Target: glutathione transferase from Panagrolaimidae.

Target sequence: MSSFKLEYFPSRYFGEPARLLLHYVGQKFEDHRTDREKEWDTRKETTPFGTIPVLTVDGVQIGQSSAIYHYLARRFGLEGKGELEIATVNALGDYLKDFMNANLPYVIASFRQPDDVERLKTEVLVPNLHKYLPKFVSLLKASKSDFFADSGLTWVDFAISEYFDSMSKAAPEVTGKYTELQEHSKRVHSLPQLQSYLSSRPVTPW

Starting minibinder sequence: SEDKKLFSELFLKMVKYIEANPSGASEKEVDEQFEGFLADLKARGIEVEMTPKQRALARDLLGEFMELYEIFFN

Computed backbone of the complex, before any changes:
């Protein structure tokens, strides 16, 4: 029986898609929420790439969020069906990461620059929502399933739904216009396998 | 205030600099990144006048952004 440990900060962000996947498949794991102030400076020196998330499987450390998602998805049959669909799912994950990175000035301001939050919502977040969300809507509508991949649920549904949920808390007046993505997020969060975790997980802004 | 105005003008420039120049967030790394940030502004013809107190606060602000960036950068 393999041992699994996931290390990330006390945030959803790059850790949560892996947490959701592990809970969805019923894989027991240690969900280690790294204390930034008390332990990260020391732990950083011993991580594969100086970052978290880190997934440790039977003592083998896997760094980089995308590599963790791909490993778990392949291990548990949530990567997509066939090489072209797998490539398309991974491309969508990369597009999500571009979207998340484009919003970083707003996310950072929400923690350390409260006087700039409303300005950056207008100048950064809202334009990016309108730039990126239409493609997610288009791809979801083109899917033959209720999820982004024609074959059904994959790891990228966890990642997209969580980030859209975060966006909906930050700019509900904008995300409310993207009803297909609201319905997708509700579908993922309604999965029976996730209910125990979702009801008990920490509430975090990101 | 004059400090709030200054830091609002620097904020996006700092974030863009950090994105283009990935780094850790040790004290040495923050010092190096701050010197690089100021040099980048100067090379682009952007002059930002700061008192010694404002300069120290700007350096610390960059350090806080670098720490948050560790949390939220892929």
């Amino acid at each position: 029986m393999s041992s699994f440990k996931l290390e990330y900060f006390p945030s959803r962000y790059f850790g949560e898609p892996a947490r959701l996947l592990l809970h969805y498949v019923g894989q027991k794991f240690e969900d280690h929420r790294t204390d930034r102030e008390k332990e990260w400076d020391t732990r950083k020196e011993t991580t594969p790439f100086g970052t978290i998330p880190v997934l440790t499987v039977d003592g083998v450390q896997i760094g980089q969020s995308s590599a963790i998602y791909h490993y778990l998805a392949r291990r548990f049959g949530l990567e997509g069906k066939g090489e072209l669909e797998i490539a398309t799912v991974n491309a969508l994950g990369d597009y999500l990461k571009d979207f998340m990175n484009a919003n970083l000035p707003y996310v950072i301001a929400s923690f350390r620059q409260p006087d700039d939050v409303e300005r950056l919502k207008t100048e950064v977040l809202v334009p990016n929502l309108h730039k990126y969300l239409p493609k997610f809507v288009s791809l979801l509508k083109a899917s033959k399933s209720d999820f982004f991949a024609d074959s059904g649920l994959t790891w990228v549904d966890f990642a997209i739904s969580e980030y859209f949920d975060s966006m909906s808390k930050a700019a509900p007046e904008v995300t409310g216009k993207y009803t297909e993505l609201q319905e997708h997020s509700k579908r993922v969060h309604s999965l029976p396998q996730l209910q125990s975790y979702l009801s008990s997980r920490p509430v975090t802004p990101w | 205030s004059e400090d709030k105005k200054l830091f609002s003008e620097l904020f996006l420039k700092m974030v863009k600099y950090i994105e283009a120049n990935p780094s850790g967030a040790s004290e040495k790394e923050v010092d190096e990144q701050f010197e690089g940030f100021l040099a980048d502004l100067k090379a682009r013809g952007i002059e930002v006048e700061m008192t010694p107190k404002q300069r120290a606060l700007a350096r610390d602000l960059l350090g806080e952004f670098m720490e948050l960036y560790e949390i939220f950068f892929n």

Nothing here was measured at the bench; the structures and the binding effects alike were computed predictions.

## Candidate 1: Leu12 and Phe72

The mutant with isoleucine in place of the binder's Leu12 and tyrosine in place of Phe72 was predicted to be affinity-reducing relative to the parent (the best design so far, here the starting sequence). In the parent, Leu12 on helix 1 rested on target Pro105, while Phe72 on helix 3 sat among target Tyr13, Val107, Phe111 and Trp206. The candidate could not be placed reliably on the target. A hydroxyl may have suited that largely nonpolar pocket poorly, or β-branched isoleucine may have fitted the helix less well, but the two effects could not be separated.

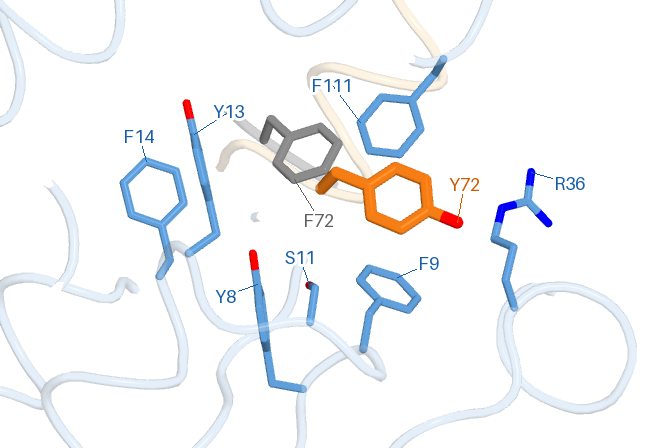
Tyrosine in place of Phe72, with the old side chain gray, the new one orange, and target residues including Tyr13, Phe14 and Phe111 blue. In every panel, a dashed line is a polar contact in that particular model; some don't hold up in repeat predictions, and the text doesn't count them.

## Candidate 2: Lys4

For tyrosine in place of Lys4, predicted binding to the target was lower. Lys4, early in helix 1, had formed a salt bridge with target Asp115. No dependable binding geometry emerged for the variant, but tyrosine is uncharged, so losing the ion pair was a likely cause.

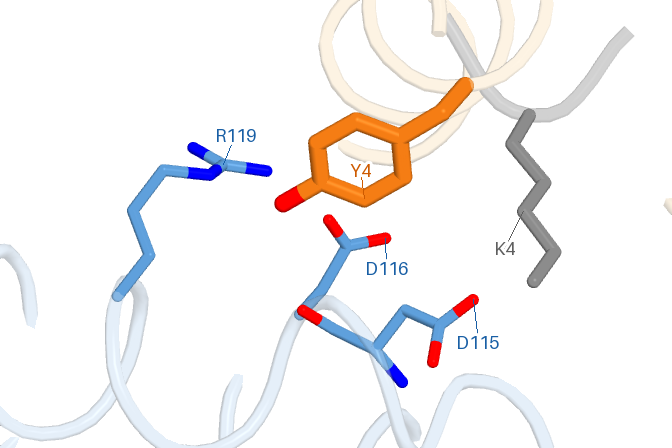
Tyrosine in place of Lys4, overlaid on the parent's pose near target Asp115, Asp116 and Arg119.

## Candidate 3: Leu61 and Phe72

With asparagine in place of Leu61 and glycine in place of Phe72, the binder was expected to bind far less tightly. Leu61 on helix 3 had only grazed target Gln113, whereas Phe72 had filled the aromatic pocket. The new contacts were uncertain. Glycine would leave the pocket empty, and both replacements favor helices less than the originals, so packing and helix stability may both have suffered.

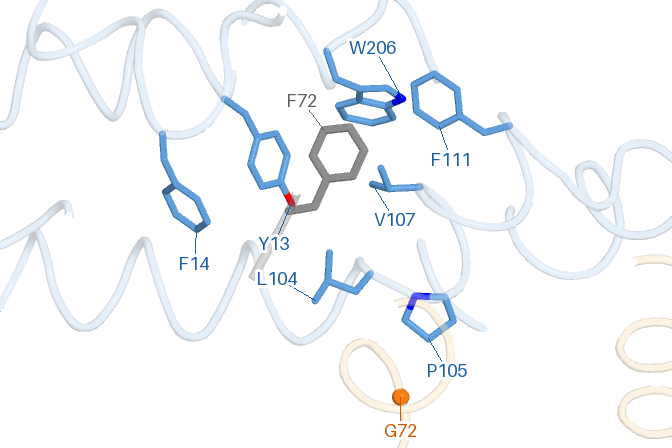
Glycine in place of Phe72, overlaid on the parent's pose among target Tyr13, Val107, Phe111 and Trp206.

## Candidate 4: Phe72

Valine in place of Phe72 was classed by the prediction as affinity-reducing. This substitution isolated position 72, although it gave no trustworthy arrangement of the complex. Valine is nonpolar but short, and probably could not span the space between target Tyr13 and Phe111 as the ring had.

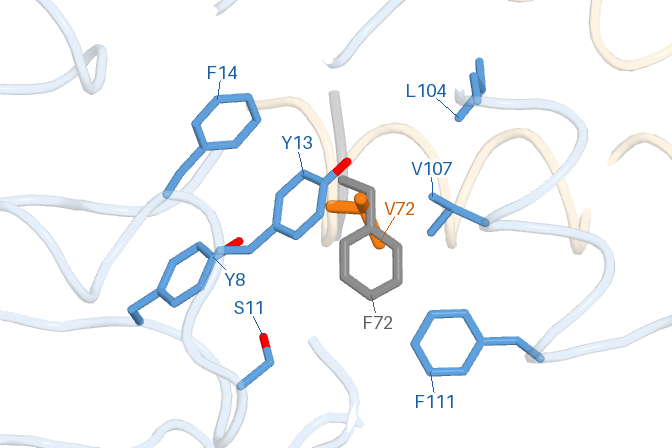
Valine in place of Phe72, with target Tyr13, Phe14, Val107 and Phe111.

## Candidate 5: Tyr69

For isoleucine in place of Tyr69, computed binding was lower. Tyr69 on helix 3 had lain against target Leu104 and Ile108. Where the isoleucine would sit remained unclear. Its chemistry matches those aliphatic residues, so the loss may have reflected shape, with a compact branched side chain covering less of the target helix than a broad ring.

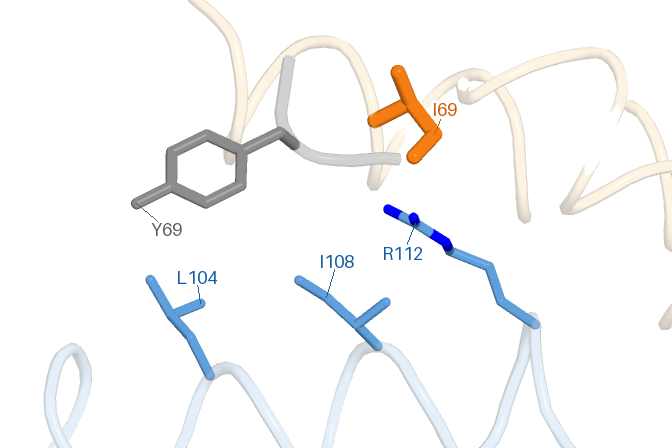
Isoleucine in place of Tyr69, with target Leu104, Ile108 and Arg112.

## Candidate 6: Phe11

With threonine in place of Phe11, the binder was predicted to hold the target far less tightly. Phe11 had been the main nonpolar anchor of helix 1, nestled against target Pro105, Ile108, Ala109, Gln113 and Leu120. The variant's position on the target was unresolved, but small, partly polar threonine would presumably leave much of that surface uncovered.

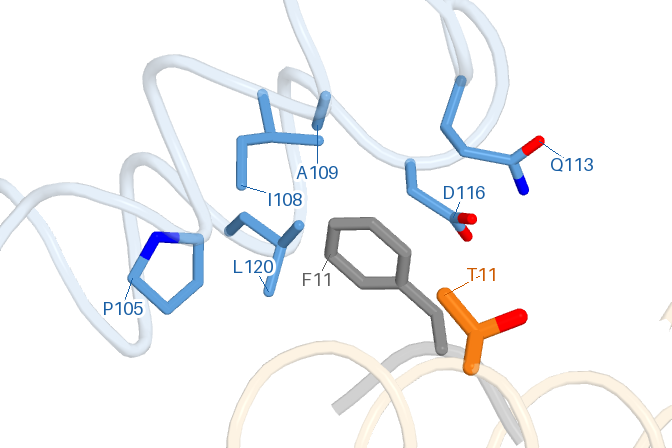
Threonine in place of Phe11, superimposed on the parent's pose beside target Pro105, Ile108, Ala109 and Leu120.

## Candidate 7: Lys4 and Leu12

The mutant carrying histidine in place of Lys4 and valine in place of Leu12 was modelled as affinity-reducing. No reliable contacts could be read from it. Histidine is mostly neutral and would be a weaker partner than lysine for target Asp115, while valine has less reach than leucine toward target Pro105. Either substitution, or both, could have been responsible.

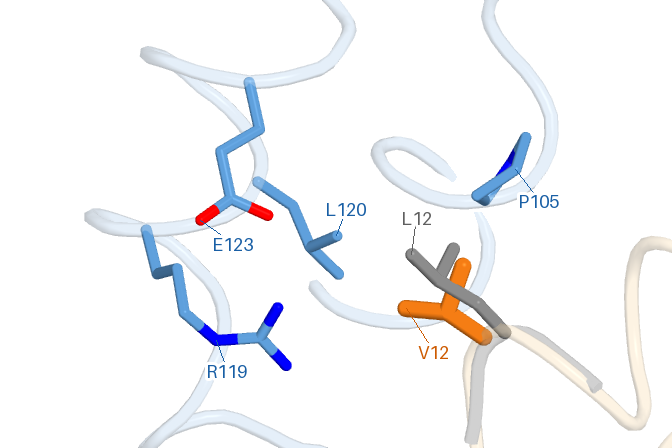
Valine in place of Leu12, with target Pro105, Arg119 and Leu120.

## Candidate 8: Phe72

For leucine in place of Phe72, predicted binding was lower. Leucine is larger than valine and well suited to helices, yet it too yielded no convincing complex. This suggested that the pocket lined by target Tyr13, Phe111 and Trp206 preferred the size and flat face of a phenyl ring to hydrophobicity alone.

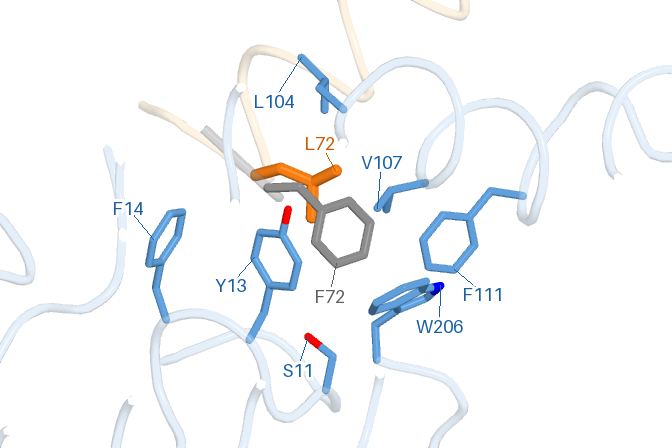
Leucine in place of Phe72, with target Tyr13, Val107, Phe111 and Trp206.

## Candidate 9: Phe72

With proline in place of Phe72, the binder was expected to bind far less tightly. Its placement was again uncertain. Besides removing the phenyl ring from the pocket, proline lacks a backbone NH and could have distorted the end of helix 3, which might explain why it fared worse than valine or leucine.

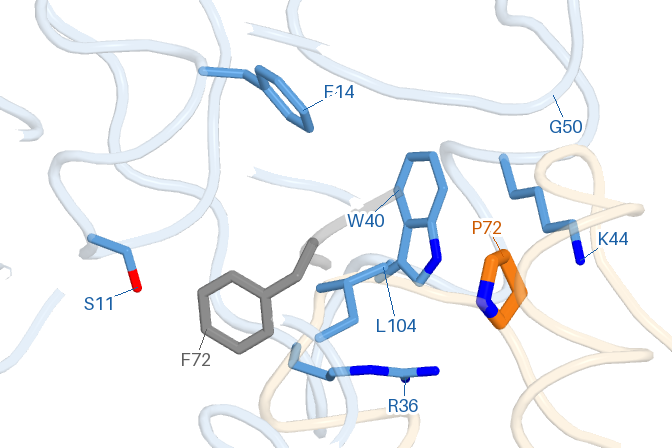
Proline in place of Phe72, overlaid on the parent's pose with target Phe14, Arg36, Trp40 and Leu104.

## Candidate 10: Ser8 and Phe11

Asparagine in place of Ser8 together with methionine in place of Phe11 was predicted to be strongly affinity-reducing. Ser8 had hydrogen-bonded to target Asp116, a helical turn from the Phe11 anchor. The candidate had no well-defined binding mode. The longer asparagine may have misaligned that bond, and flexible methionine may have replaced the ring poorly, but neither was tested alone.

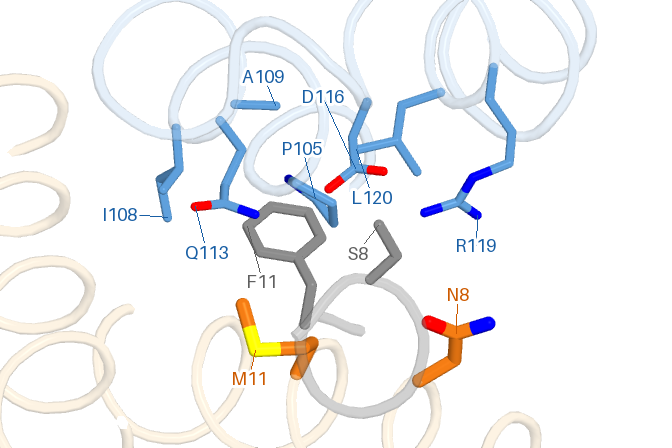
Asparagine in place of Ser8 and methionine in place of Phe11, superimposed on the parent's pose near target Ile108, Asp116 and Leu120.

## Candidate 11: Glu67 and Asn74

For arginine in place of Glu67 and serine in place of Asn74, computed binding was about steady. Glu67 on helix 3 had leaned on target Arg36, whereas the arginine found no lasting partner. At the binder's C terminus, Asn74 had touched target Phe14. Ser74 instead met target Thr51, hydrogen-bonded to the backbone of target Ile52, and used its own backbone to bond with target Ser65 and Lys97. Contact with target Arg112 also shifted from binder Leu68 to Leu61.

The new hydrogen bonds may have done little more than replace bonds to water, or gains and losses may have cancelled. The starting sequence remained the parent.

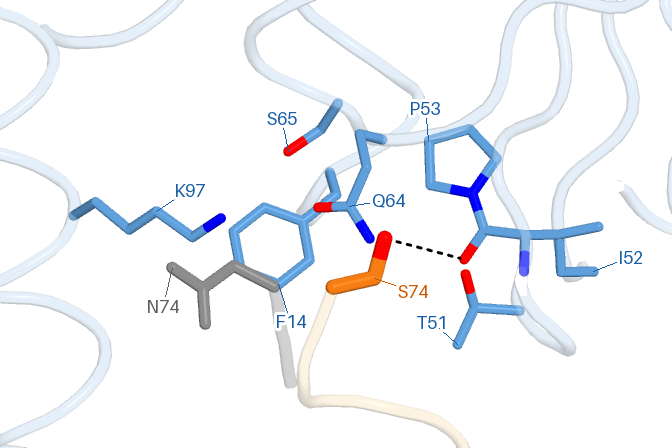
Serine in place of Asn74, with target Thr51, Ile52, Ser65 and Lys97.

## Candidate 12: Phe73

With serine in place of Phe73, the binder was predicted to bind more tightly, and it became the parent. Phe73, in the tail after helix 3, had only brushed target Phe14, Asn101 and Leu104. Serine made similarly faint contact with these and with target Lys97, while binder Asn74 lost its contact with target Phe14. The contacts did not explain the gain, though shedding a bulky, poorly engaged ring may have let the tail settle more easily.

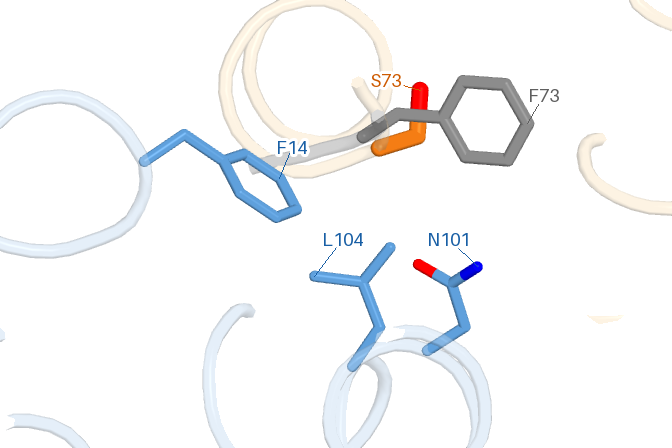
Serine in place of Phe73, with target Phe14, Asn101 and Leu104.

## Candidate 13: Glu19 and Glu67

The mutant with glutamine in place of Glu19 and lysine in place of Glu67 was modelled as strongly affinity-enhancing. Glu19 on helix 1 had lacked a consistent partner, but Gln19 hydrogen-bonded to the backbone of target Asn101 and lay against target Leu104. Unlike a carboxylate, its amide can donate a hydrogen bond. Lys67 kept the contact with target Arg36 despite the charge reversal.

The new contacts pointed toward Gln19, although its contribution was not isolated. Both substitutions joined Ser73 in the new parent.

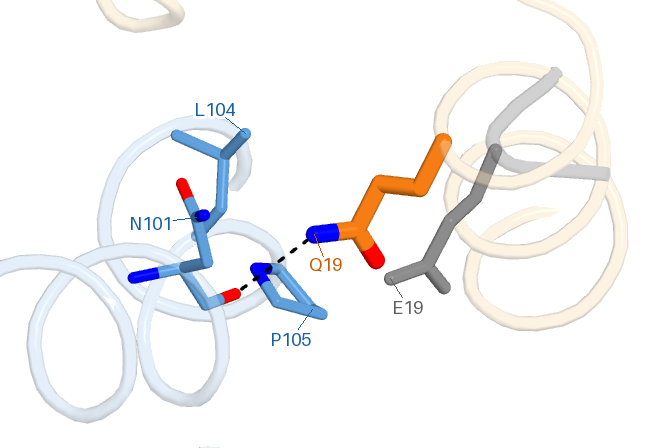
Glutamine in place of Glu19, with target Asn101, Leu104 and Pro105.

## Candidate 14: Glu70

For leucine in place of Glu70, predicted binding was lower, and the parent was kept. Glu70 on helix 3 had formed salt bridges with target Arg36 and Lys44 and a hydrogen bond with target Trp40. Leucine, which can make neither kind of bond, merely skimmed Lys44. Binder Gln19 and Lys67 also lost their packing against target Leu104 and Arg36 respectively, suggesting that the carboxylate had helped seat the wider interface.

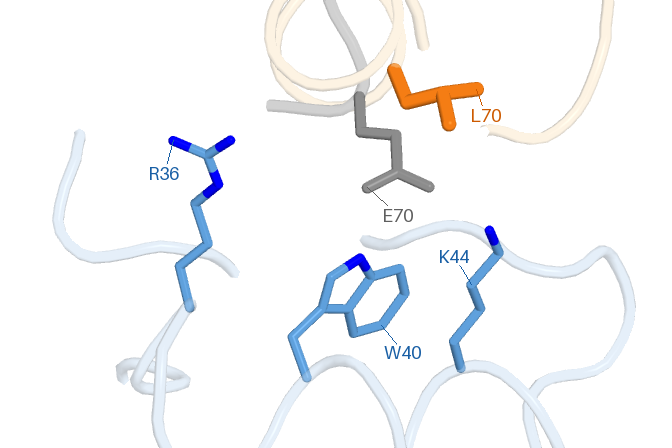
Leucine in place of Glu70, with target Arg36, Trp40 and Lys44.

## Candidate 15: Glu64 and Phe65

With aspartate in place of Glu64 and isoleucine in place of Phe65, the binder was expected to bind far more tightly. Glu64 on helix 3 had been paired with target Arg112 in the starting design but hardly reached it in the parent. Asp64 pressed against that arginine and formed a salt bridge. Phe65 had contacted target Ile108, Arg112 and Gln113, whereas Ile65 kept only Ile108, and binder Leu61 gained packing against Gln113.

The smaller pair may have let helix 3 fit more closely around target Arg112, but neither could be credited alone. Both were carried forward.

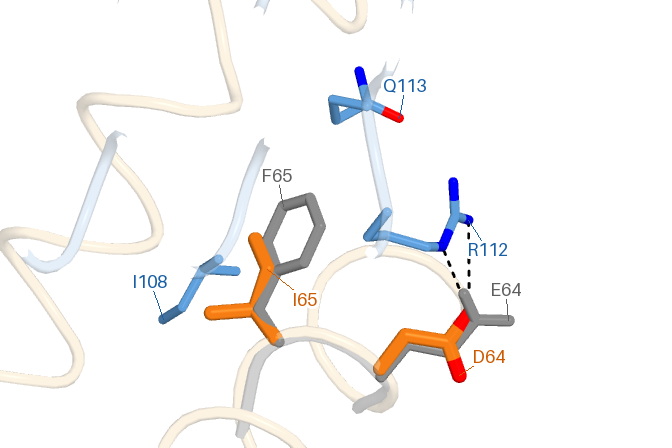
Aspartate in place of Glu64 and isoleucine in place of Phe65, with target Ile108, Arg112 and Gln113.

## Resulting design

Candidate 15 ranked best overall, with predicted binding far stronger than that of the starting design. It carried Gln19, Asp64, Ile65, Lys67 and Ser73.

Final sequence: SEDKKLFSELFLKMVKYIQANPSGASEKEVDEQFEGFLADLKARGIEVEMTPKQRALARDLLGDIMKLYEIFSN

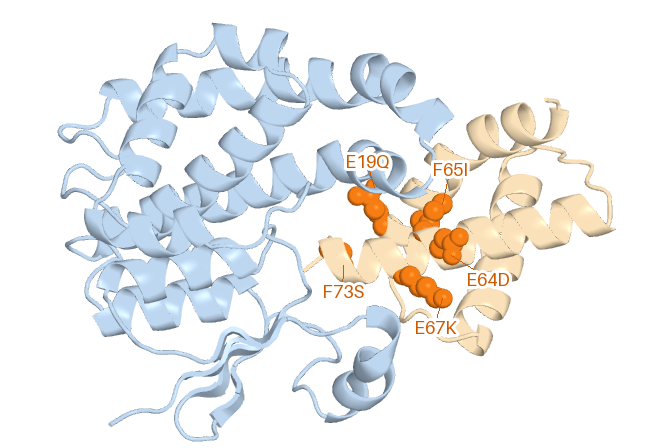
The whole final complex, with the target pale blue, the binder pale orange, and side chains that differ from the start as orange spheres.

## What the predictions favored

The predictions favored a nonpolar core built on binder rings: Phe11 against target Ile108, Ala109 and Leu120, Tyr69 against target Leu104, and Phe72 in the target's aromatic pocket. Binder Leu12, Val15, Leu61, Leu68 and Ile71 supplied the surrounding packing.

Around that core, they favored matched polar partners, most clearly binder Lys4 for target Asp115 and binder Glu70 for target Arg36, Trp40 and Lys44. Serine was preferred to phenylalanine at binder position 73. Support for Ser8, Gln19, Asp64, Ile65 and Lys67 came only from paired substitutions, and was consistent with hydrogen-bond donors at 8 and 19, a short acid at 64 and a compact nonpolar residue at 65.

The changes to avoid, by these predictions, were smaller or nonaromatic side chains at binder positions 11, 69 and 72, especially threonine at 11 and proline at 72, and removal of the charge at 4 or 70.